# Side-chain preferences of a minibinder against an HxlR-type helix-turn-helix protein

A phenylalanine on one helix of the target meets four binder side chains at once, in a site where nonpolar surface lies among arginines. The target is an HTH hxlR-type domain-containing protein from Alphaproteobacteria, and the binder is a 66-residue minibinder with three helices.

Target sequence: MHTCPEAMGHCKKINEVLARVGDRWSVLVIFSLRNGKRRFNELKRELNISQRMLSLTLRDLERDGLISRHYHPTIPPKVEYDLTDLGQSLRGPVKVMTEWALANHEAIDTARAAFDEQAAEAAA

Starting binder sequence: GFTEEDFKELVFLAFAQGLPPDRFRRVVRILRRALERGEETSVQDQLNVVQAALAEKDAADAASHQ

Predicted starting complex, target first:
Amino acid sequence: MHTCPEAMGHCKKINEVLARVGDRWSVLVIFSLRNGKRRFNELKRELNISQRMLSLTLRDLERDGLISRHYHPTIPPKVEYDLTDLGQSLRGPVKVMTEWALANHEAIDTARAAFDEQAAEAAA
Amino acid sequence: GFTEEDFKELVFLAFAQGLPPDRFRRVVRILRRALERGEETSVQDQLNVVQAALAEKDAADAASHQ
């Protein structure tokens, strides 16, 4: 068994950031912000997402440093959300994973079908 | 309009959320056609396509837990 006691905090942190890439709402928010800032209600409408889920998603992304929240002291006040440099940097890995998925999704389907067939036969 | 970067990010979402093979292939086909048509196809329409497919998966998953 491989462990990383000194890096236990690093393993958890890395896992939490990687979890954002698998989270539907996090990916959708990042997508909506790809071309510039959005206000809360613009994101909510574009994504057809509940206010509660959007608030939680934005909080998590901000905590991870992937988006920034900009307060503008205009009248009335304006709050906008934007991708940070760190958030923008995730788009490269996403592109690579997409290319891999497009090239390999049938191989995955084949492997799963074979496994499921053998598992079903063993259970009979 | 709908760009190659938009295409890749939406395909990523469909793949990462684990759409069944036939749904994933259908979504990719629709998004690829939208990419080829360019400015005539809105990004919002393609986003809605992906979200509808995910909603179908959510409903199927919920039914199998009953």

All structures and binding effects described here are computed predictions, not measurements. Each trial makes one substitution in the template, the best design so far, and only a superior variant replaces it.

## Helix 1 and the surface around target Phe31

Trial 1 makes L10A in helix 1, where the binder's Leu10 rests against target Phe31. The variant is far inferior by the score, and no reliable binding arrangement is predicted. Alanine is probably too short to fill the space beside the ring.

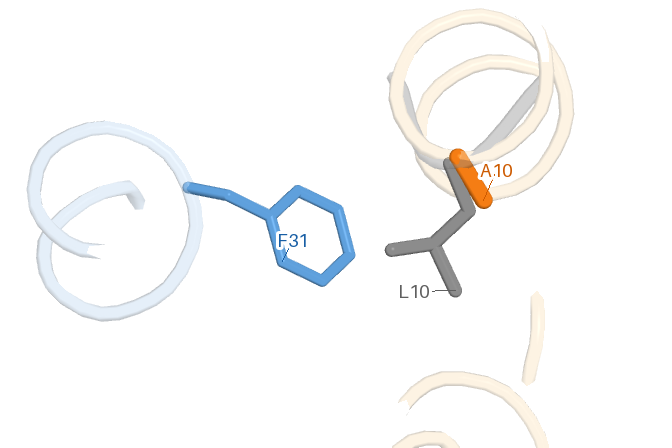
L10A beside target Phe31, with the old side chain in gray, the new one in orange and target residues in blue. Throughout, dashed lines are the polar contacts of just the one model drawn; the discussion ignores those that don't recur across predictions.

Trial 2 enlarges the same Phe31-facing leucine with L10F. By the score this is far inferior to the template, again with an uncertain placement of the binder. Since both smaller and larger nonpolar residues lose ground, the position appears to depend on shape.

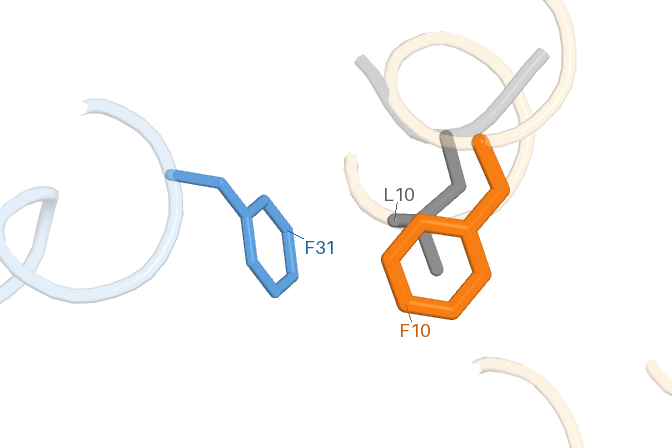
L10F shown with target Phe31.

Trial 3 introduces F12M. The binder's Phe12, also in helix 1, lies against target Val21, Val27, Val94 and Met97. The result is greatly inferior by the score. Methionine keeps Val94 and Met97 and adds Thr98, but loses Val21 and Val27, while binder Phe15 gains target His105. A broad ring seems better able to span this nonpolar patch.

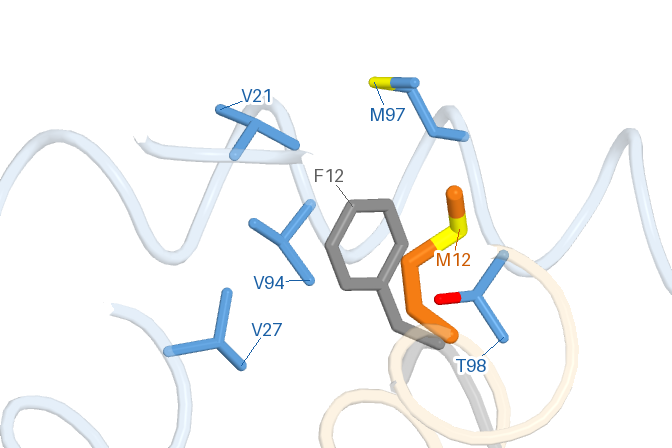
F12M among target Val21, Val27, Val94, Met97 and Thr98.

In trial 4, E9K reverses the charge of binder Glu9, which touches target Phe31 and forms a salt bridge with Arg91. The score marks it as far inferior, and the complex is not modelled with confidence. A positive charge near Arg91 is plausibly repelled.

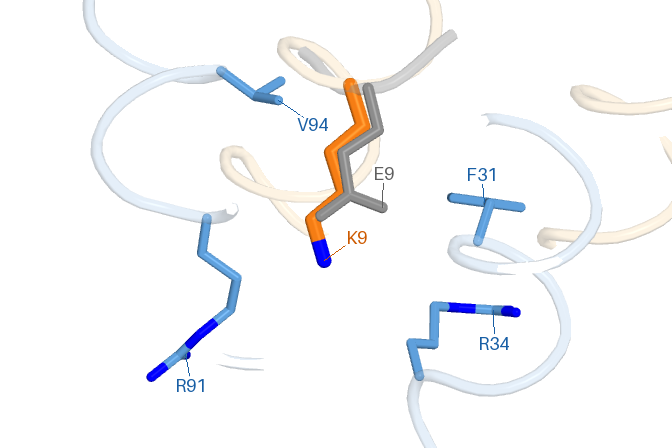
E9K with target Phe31, Arg34, Arg91 and Val94.

## Helices 3 and 2 at target Arg24 and Leu102

Trial 5 tests L54F in helix 3, where binder Leu54 lies along target Arg24. Phenylalanine is inferior by the score. It still contacts Arg24, and binder Gln17 even gains a hydrogen bond to that arginine, so the contacts do not explain the decline.

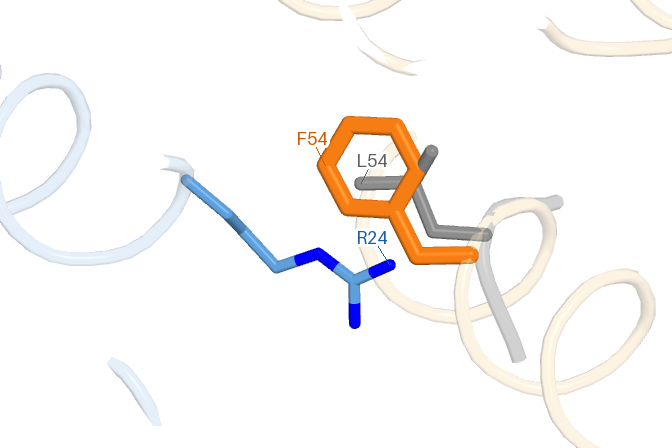
L54F next to target Arg24.

Trial 6 applies V28Y to a binder valine in helix 2 that touches target Leu102. This variant is far inferior by the score and has no dependable predicted position on the target. Tyrosine may be too bulky for a space that holds valine.

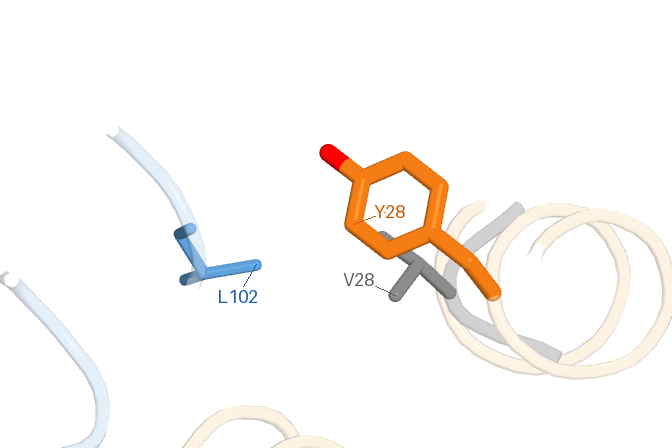
V28Y opposite target Leu102.

## Helix 1 from target Arg91 to Phe31

Trial 7 removes a charge with E5Q. The binder's Glu5, near the start of helix 1, only grazes target Arg91. The score is essentially unchanged, and the template keeps glutamate. Gln5 forms a hydrogen bond to the Arg91 backbone, which apparently adds little at this edge of the site.

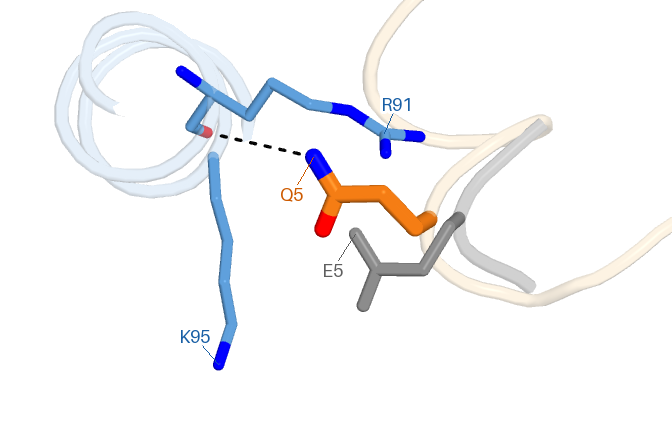
E5Q near target Arg91 and Lys95.

Trial 8 makes E9W, replacing the binder glutamate that contacts target Phe31 and pairs with Arg91. Tryptophan is superior by the score, and this variant becomes the template. Trp9 gives up the salt bridge but packs against target Val27, Ile30, Phe31, Arg91 and Val94. Covering this largely nonpolar surface probably outweighs the lost ion pair. It also suggests that lysine's setback involved more than losing that pair.

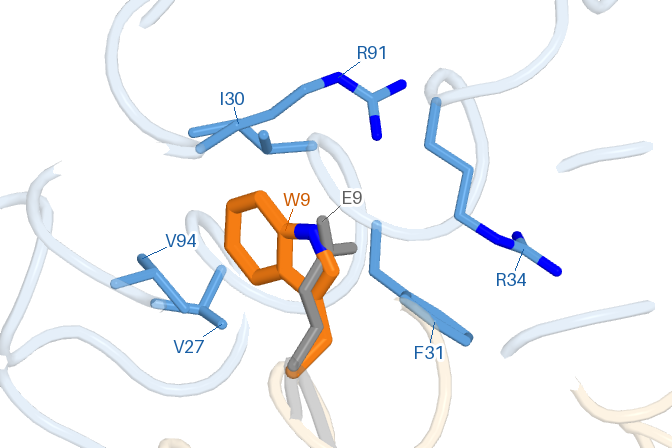
E9W with target Val27, Ile30, Phe31, Arg34, Arg91 and Val94.

Trial 9 uses F12S to remove the binder ring that spans target Val21, Val27, Val94 and Met97. Against the Trp9 template, it is inferior by the score. Serine only brushes Val94, Met97 and Thr98, and binder Lys8 loses its salt bridge to target Glu99. As with methionine, the likely cost is incomplete coverage of the patch. The drop is smaller here, but the templates differ, so the two are not directly comparable.

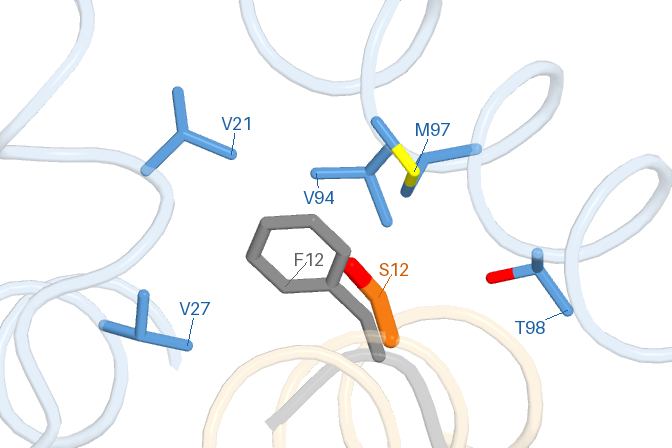
F12S among target Val21, Val27, Val94, Met97 and Thr98.

Trial 10 repeats E5Q in the Trp9 template, where binder Glu5 now lies against target Arg91 and forms a salt bridge with it. The two designs are about level by the score. Glutamine retains the contact without the charge, suggesting that the bridge contributes little.

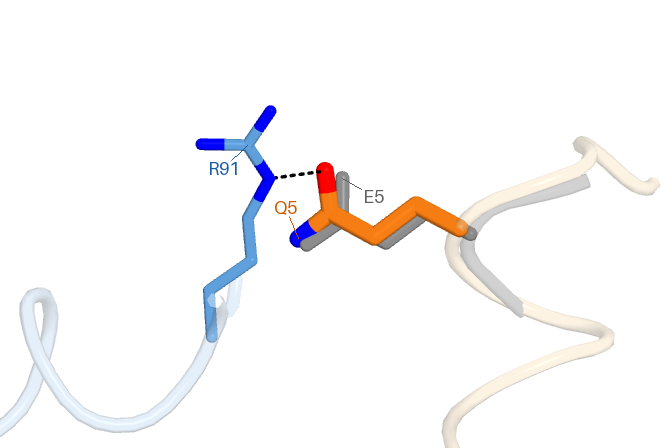
E5Q beside target Arg91.

Trial 11 returns to binder Leu10, still against target Phe31, with L10Y. The score finds it far inferior. Tyr10 does reach Phe31, but binder Val43 in helix 3 loses its contact with that ring. Crowding by the larger side chain is a likely cause, consistent with the result for phenylalanine.

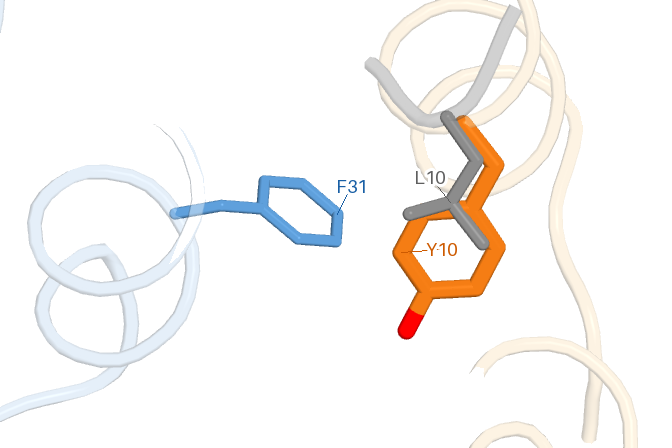
L10Y shown with target Phe31.

In trial 12, E5D shortens the binder glutamate that touches and pairs with target Arg91. The change is neutral by the score. Aspartate preserves the salt bridge with less packing, so side-chain length seems unimportant here.

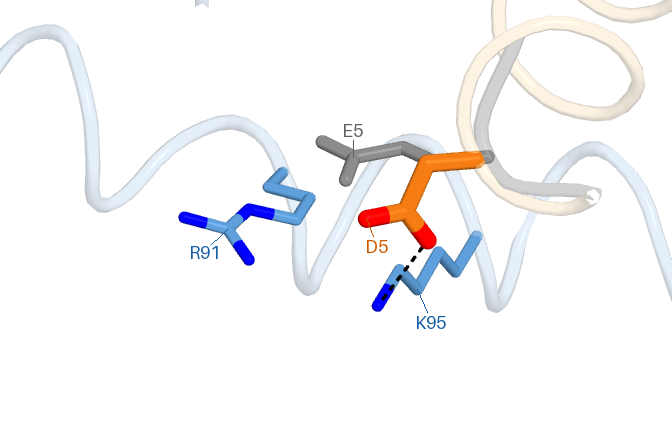
E5D near target Arg91 and Lys95.

## Helix 3 and the edges of the site

Trial 13 makes Q51L in helix 3, where binder Gln51 hydrogen-bonds to the backbone of target Leu47. The variant is comparable to the template by the score and is not retained. Leucine contacts target Leu28 and Leu47, and this nonpolar packing may roughly offset the lost hydrogen bond.

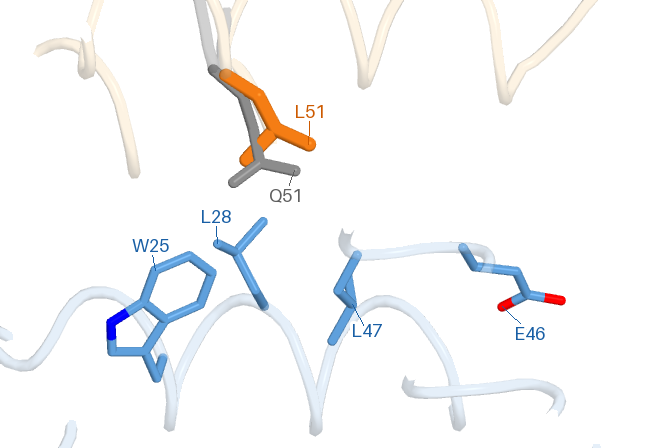
Q51L with target Trp25, Leu28, Glu46 and Leu47.

Trial 14 places L54H at the binder leucine alongside target Arg24. By the score, histidine is far inferior. The Arg24 contact persists, leaving the cause unclear, although a polar ring may suit the arginine's hydrocarbon stem poorly.

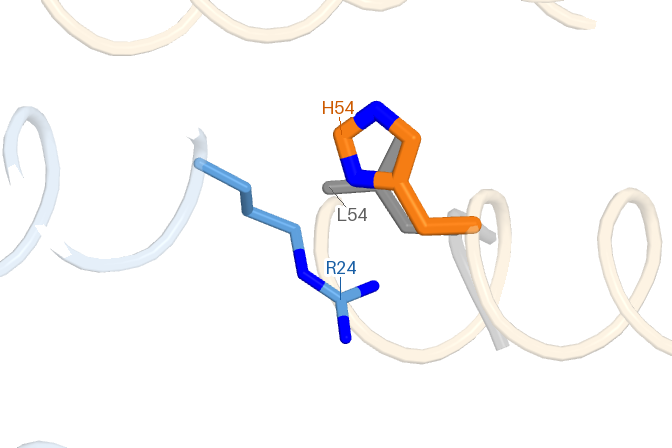
L54H next to target Arg24.

Trial 15 tries E5T at the binder glutamate paired with target Arg91. The score shows no appreciable difference. Threonine touches Arg91 without a salt bridge, further evidence that this position accepts varied polar side chains.

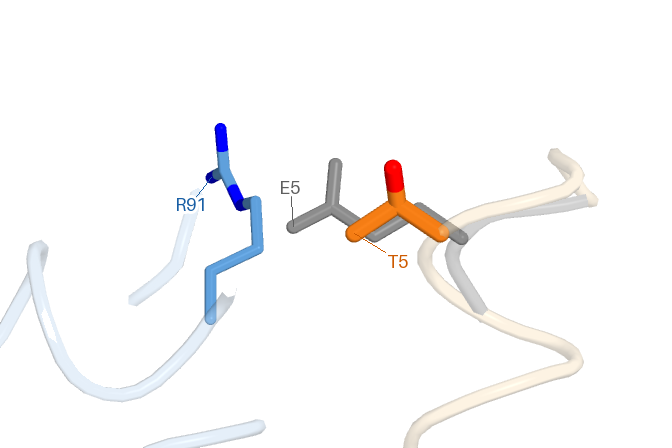
E5T beside target Arg91.

Trial 16 introduces F24M in helix 2, where binder Phe24 lies against target His105. The variant proves inferior by the score. Met24 makes no consistent target contact, binder Arg25 stops packing against His105, and binder Lys8 loses target Lys95. The ring may both engage the histidine and help position its neighbors.

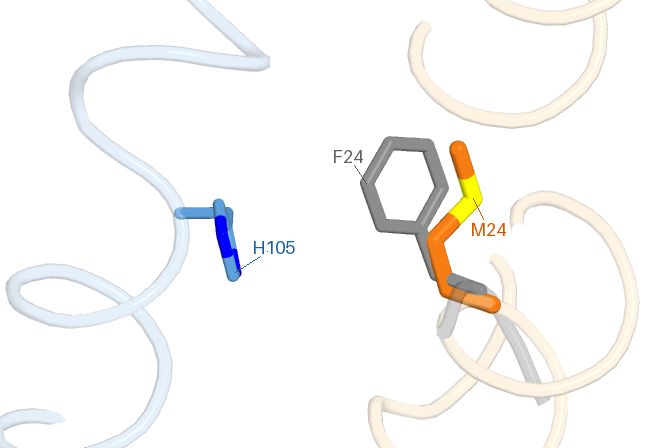
F24M opposite target His105.

Trial 17 makes L54Q, again at the binder leucine on target Arg24. Glutamine is greatly inferior by the score. It still touches Arg24, but binder Gln17 loses both its contact with that arginine and its hydrogen bond to the target's Gly22 backbone. Both polar replacements cost more than phenylalanine did, which suggests a preference for a nonpolar side chain of leucine's shape.

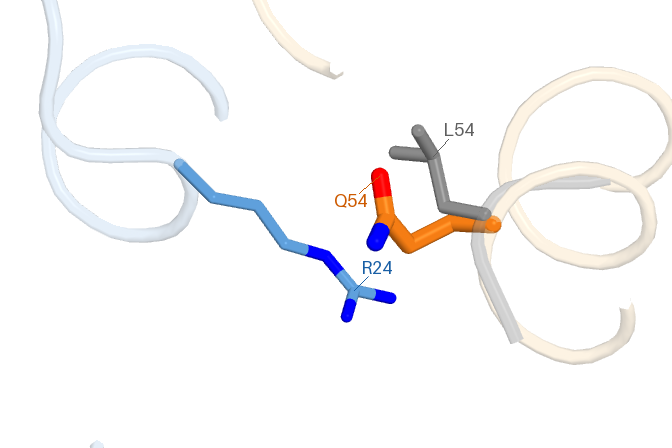
L54Q next to target Arg24.

Trial 18 tests L47F in helix 3. The binder's Leu47 makes only marginal contact with the target's Leu28, Glu46 and Leu47. The score rates the substitution inferior. Phenylalanine packs more fully against both target leucines, so the contacts alone do not account for the result.

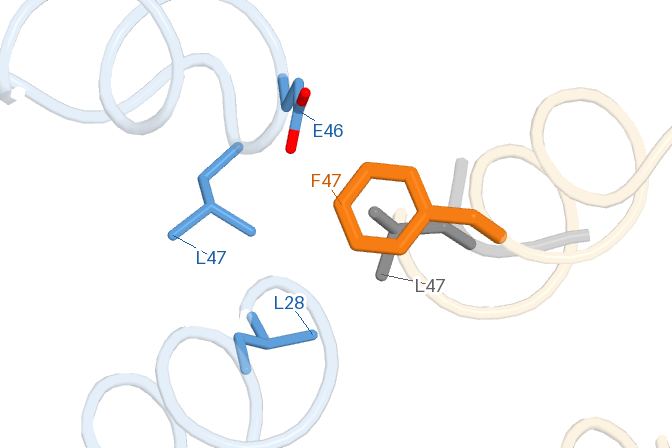
L47F with target Leu28, Glu46 and Leu47.

## Helix 1 beside target Lys95

Trial 19 reverses a charge with K8D. Binder Lys8 lies against target Thr98 and the like-charged Lys95, hydrogen-bonds to Thr98 through its backbone, and forms a salt bridge with Glu99. Aspartate is superior by the score and is carried forward. Asp8 keeps the Lys95 contact and the backbone hydrogen bond, but loses the Glu99 bridge and the packing on Thr98. Binder Phe12 gains a backbone hydrogen bond to Thr98. Relief of repulsion from Lys95 is a likely explanation, perhaps with closer seating of helix 1.

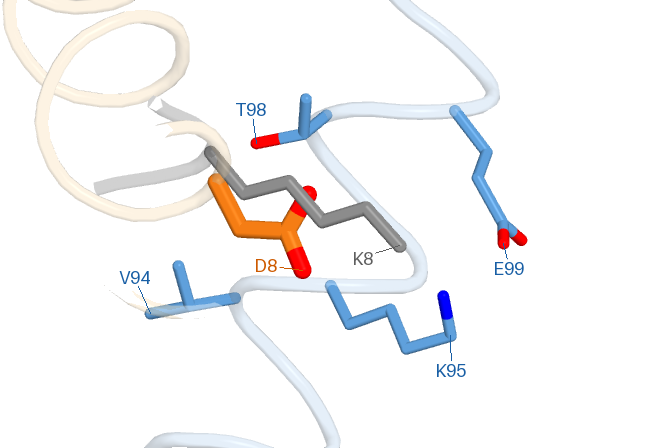
K8D with target Val94, Lys95, Thr98 and Glu99.

## The resulting design and the target's preferences

The best design overall combines E9W and K8D. It is far superior to the starting binder by the score, and its interface is predicted with confidence.

Final binder sequence: GFTEEDFDWLVFLAFAQGLPPDRFRRVVRILRRALERGEETSVQDQLNVVQAALAEKDAADAASHQ

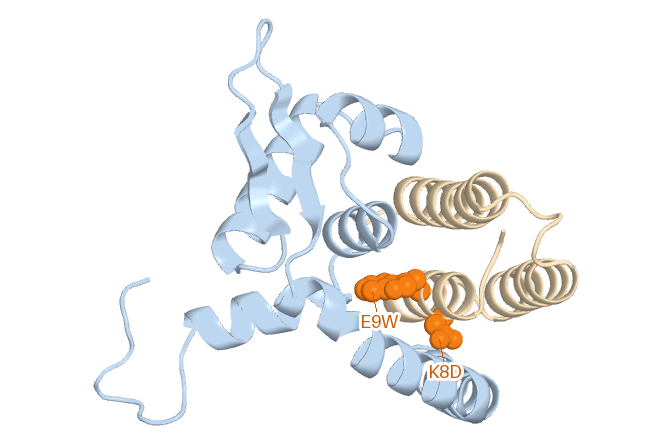
The whole final complex, with the target in pale blue, the binder in pale orange and the side chains that differ from the start as orange spheres.

The predictions favor a binder whose first helix carries a closely fitted nonpolar face. Position 9 benefits from tryptophan, which in the final model covers target Val27, Ile30, Phe31, Leu90 and Val94. Position 10 favors leucine against Phe31, and position 12 favors phenylalanine across Val21, Val27, Val94 and Met97. At position 8, aspartate is preferred to lysine beside target Lys95.

On the other binder helices, the predictions favor Phe24 against target His105, a compact Val28 against Leu102 and Leu54 along Arg24. Binder position 5 tolerates several acidic or neutral polar residues, and position 51 accepts glutamine or leucine.

The changes to avoid, by these predictions, are lysine at position 9, alanine at 10, aromatic rings at 10, 28, 47 or 54, polar residues at 54, and loss of the ring at 12 or 24. Added contacts alone do not ensure stronger predicted binding, which appears to depend on matching each side chain's shape and charge to its surroundings.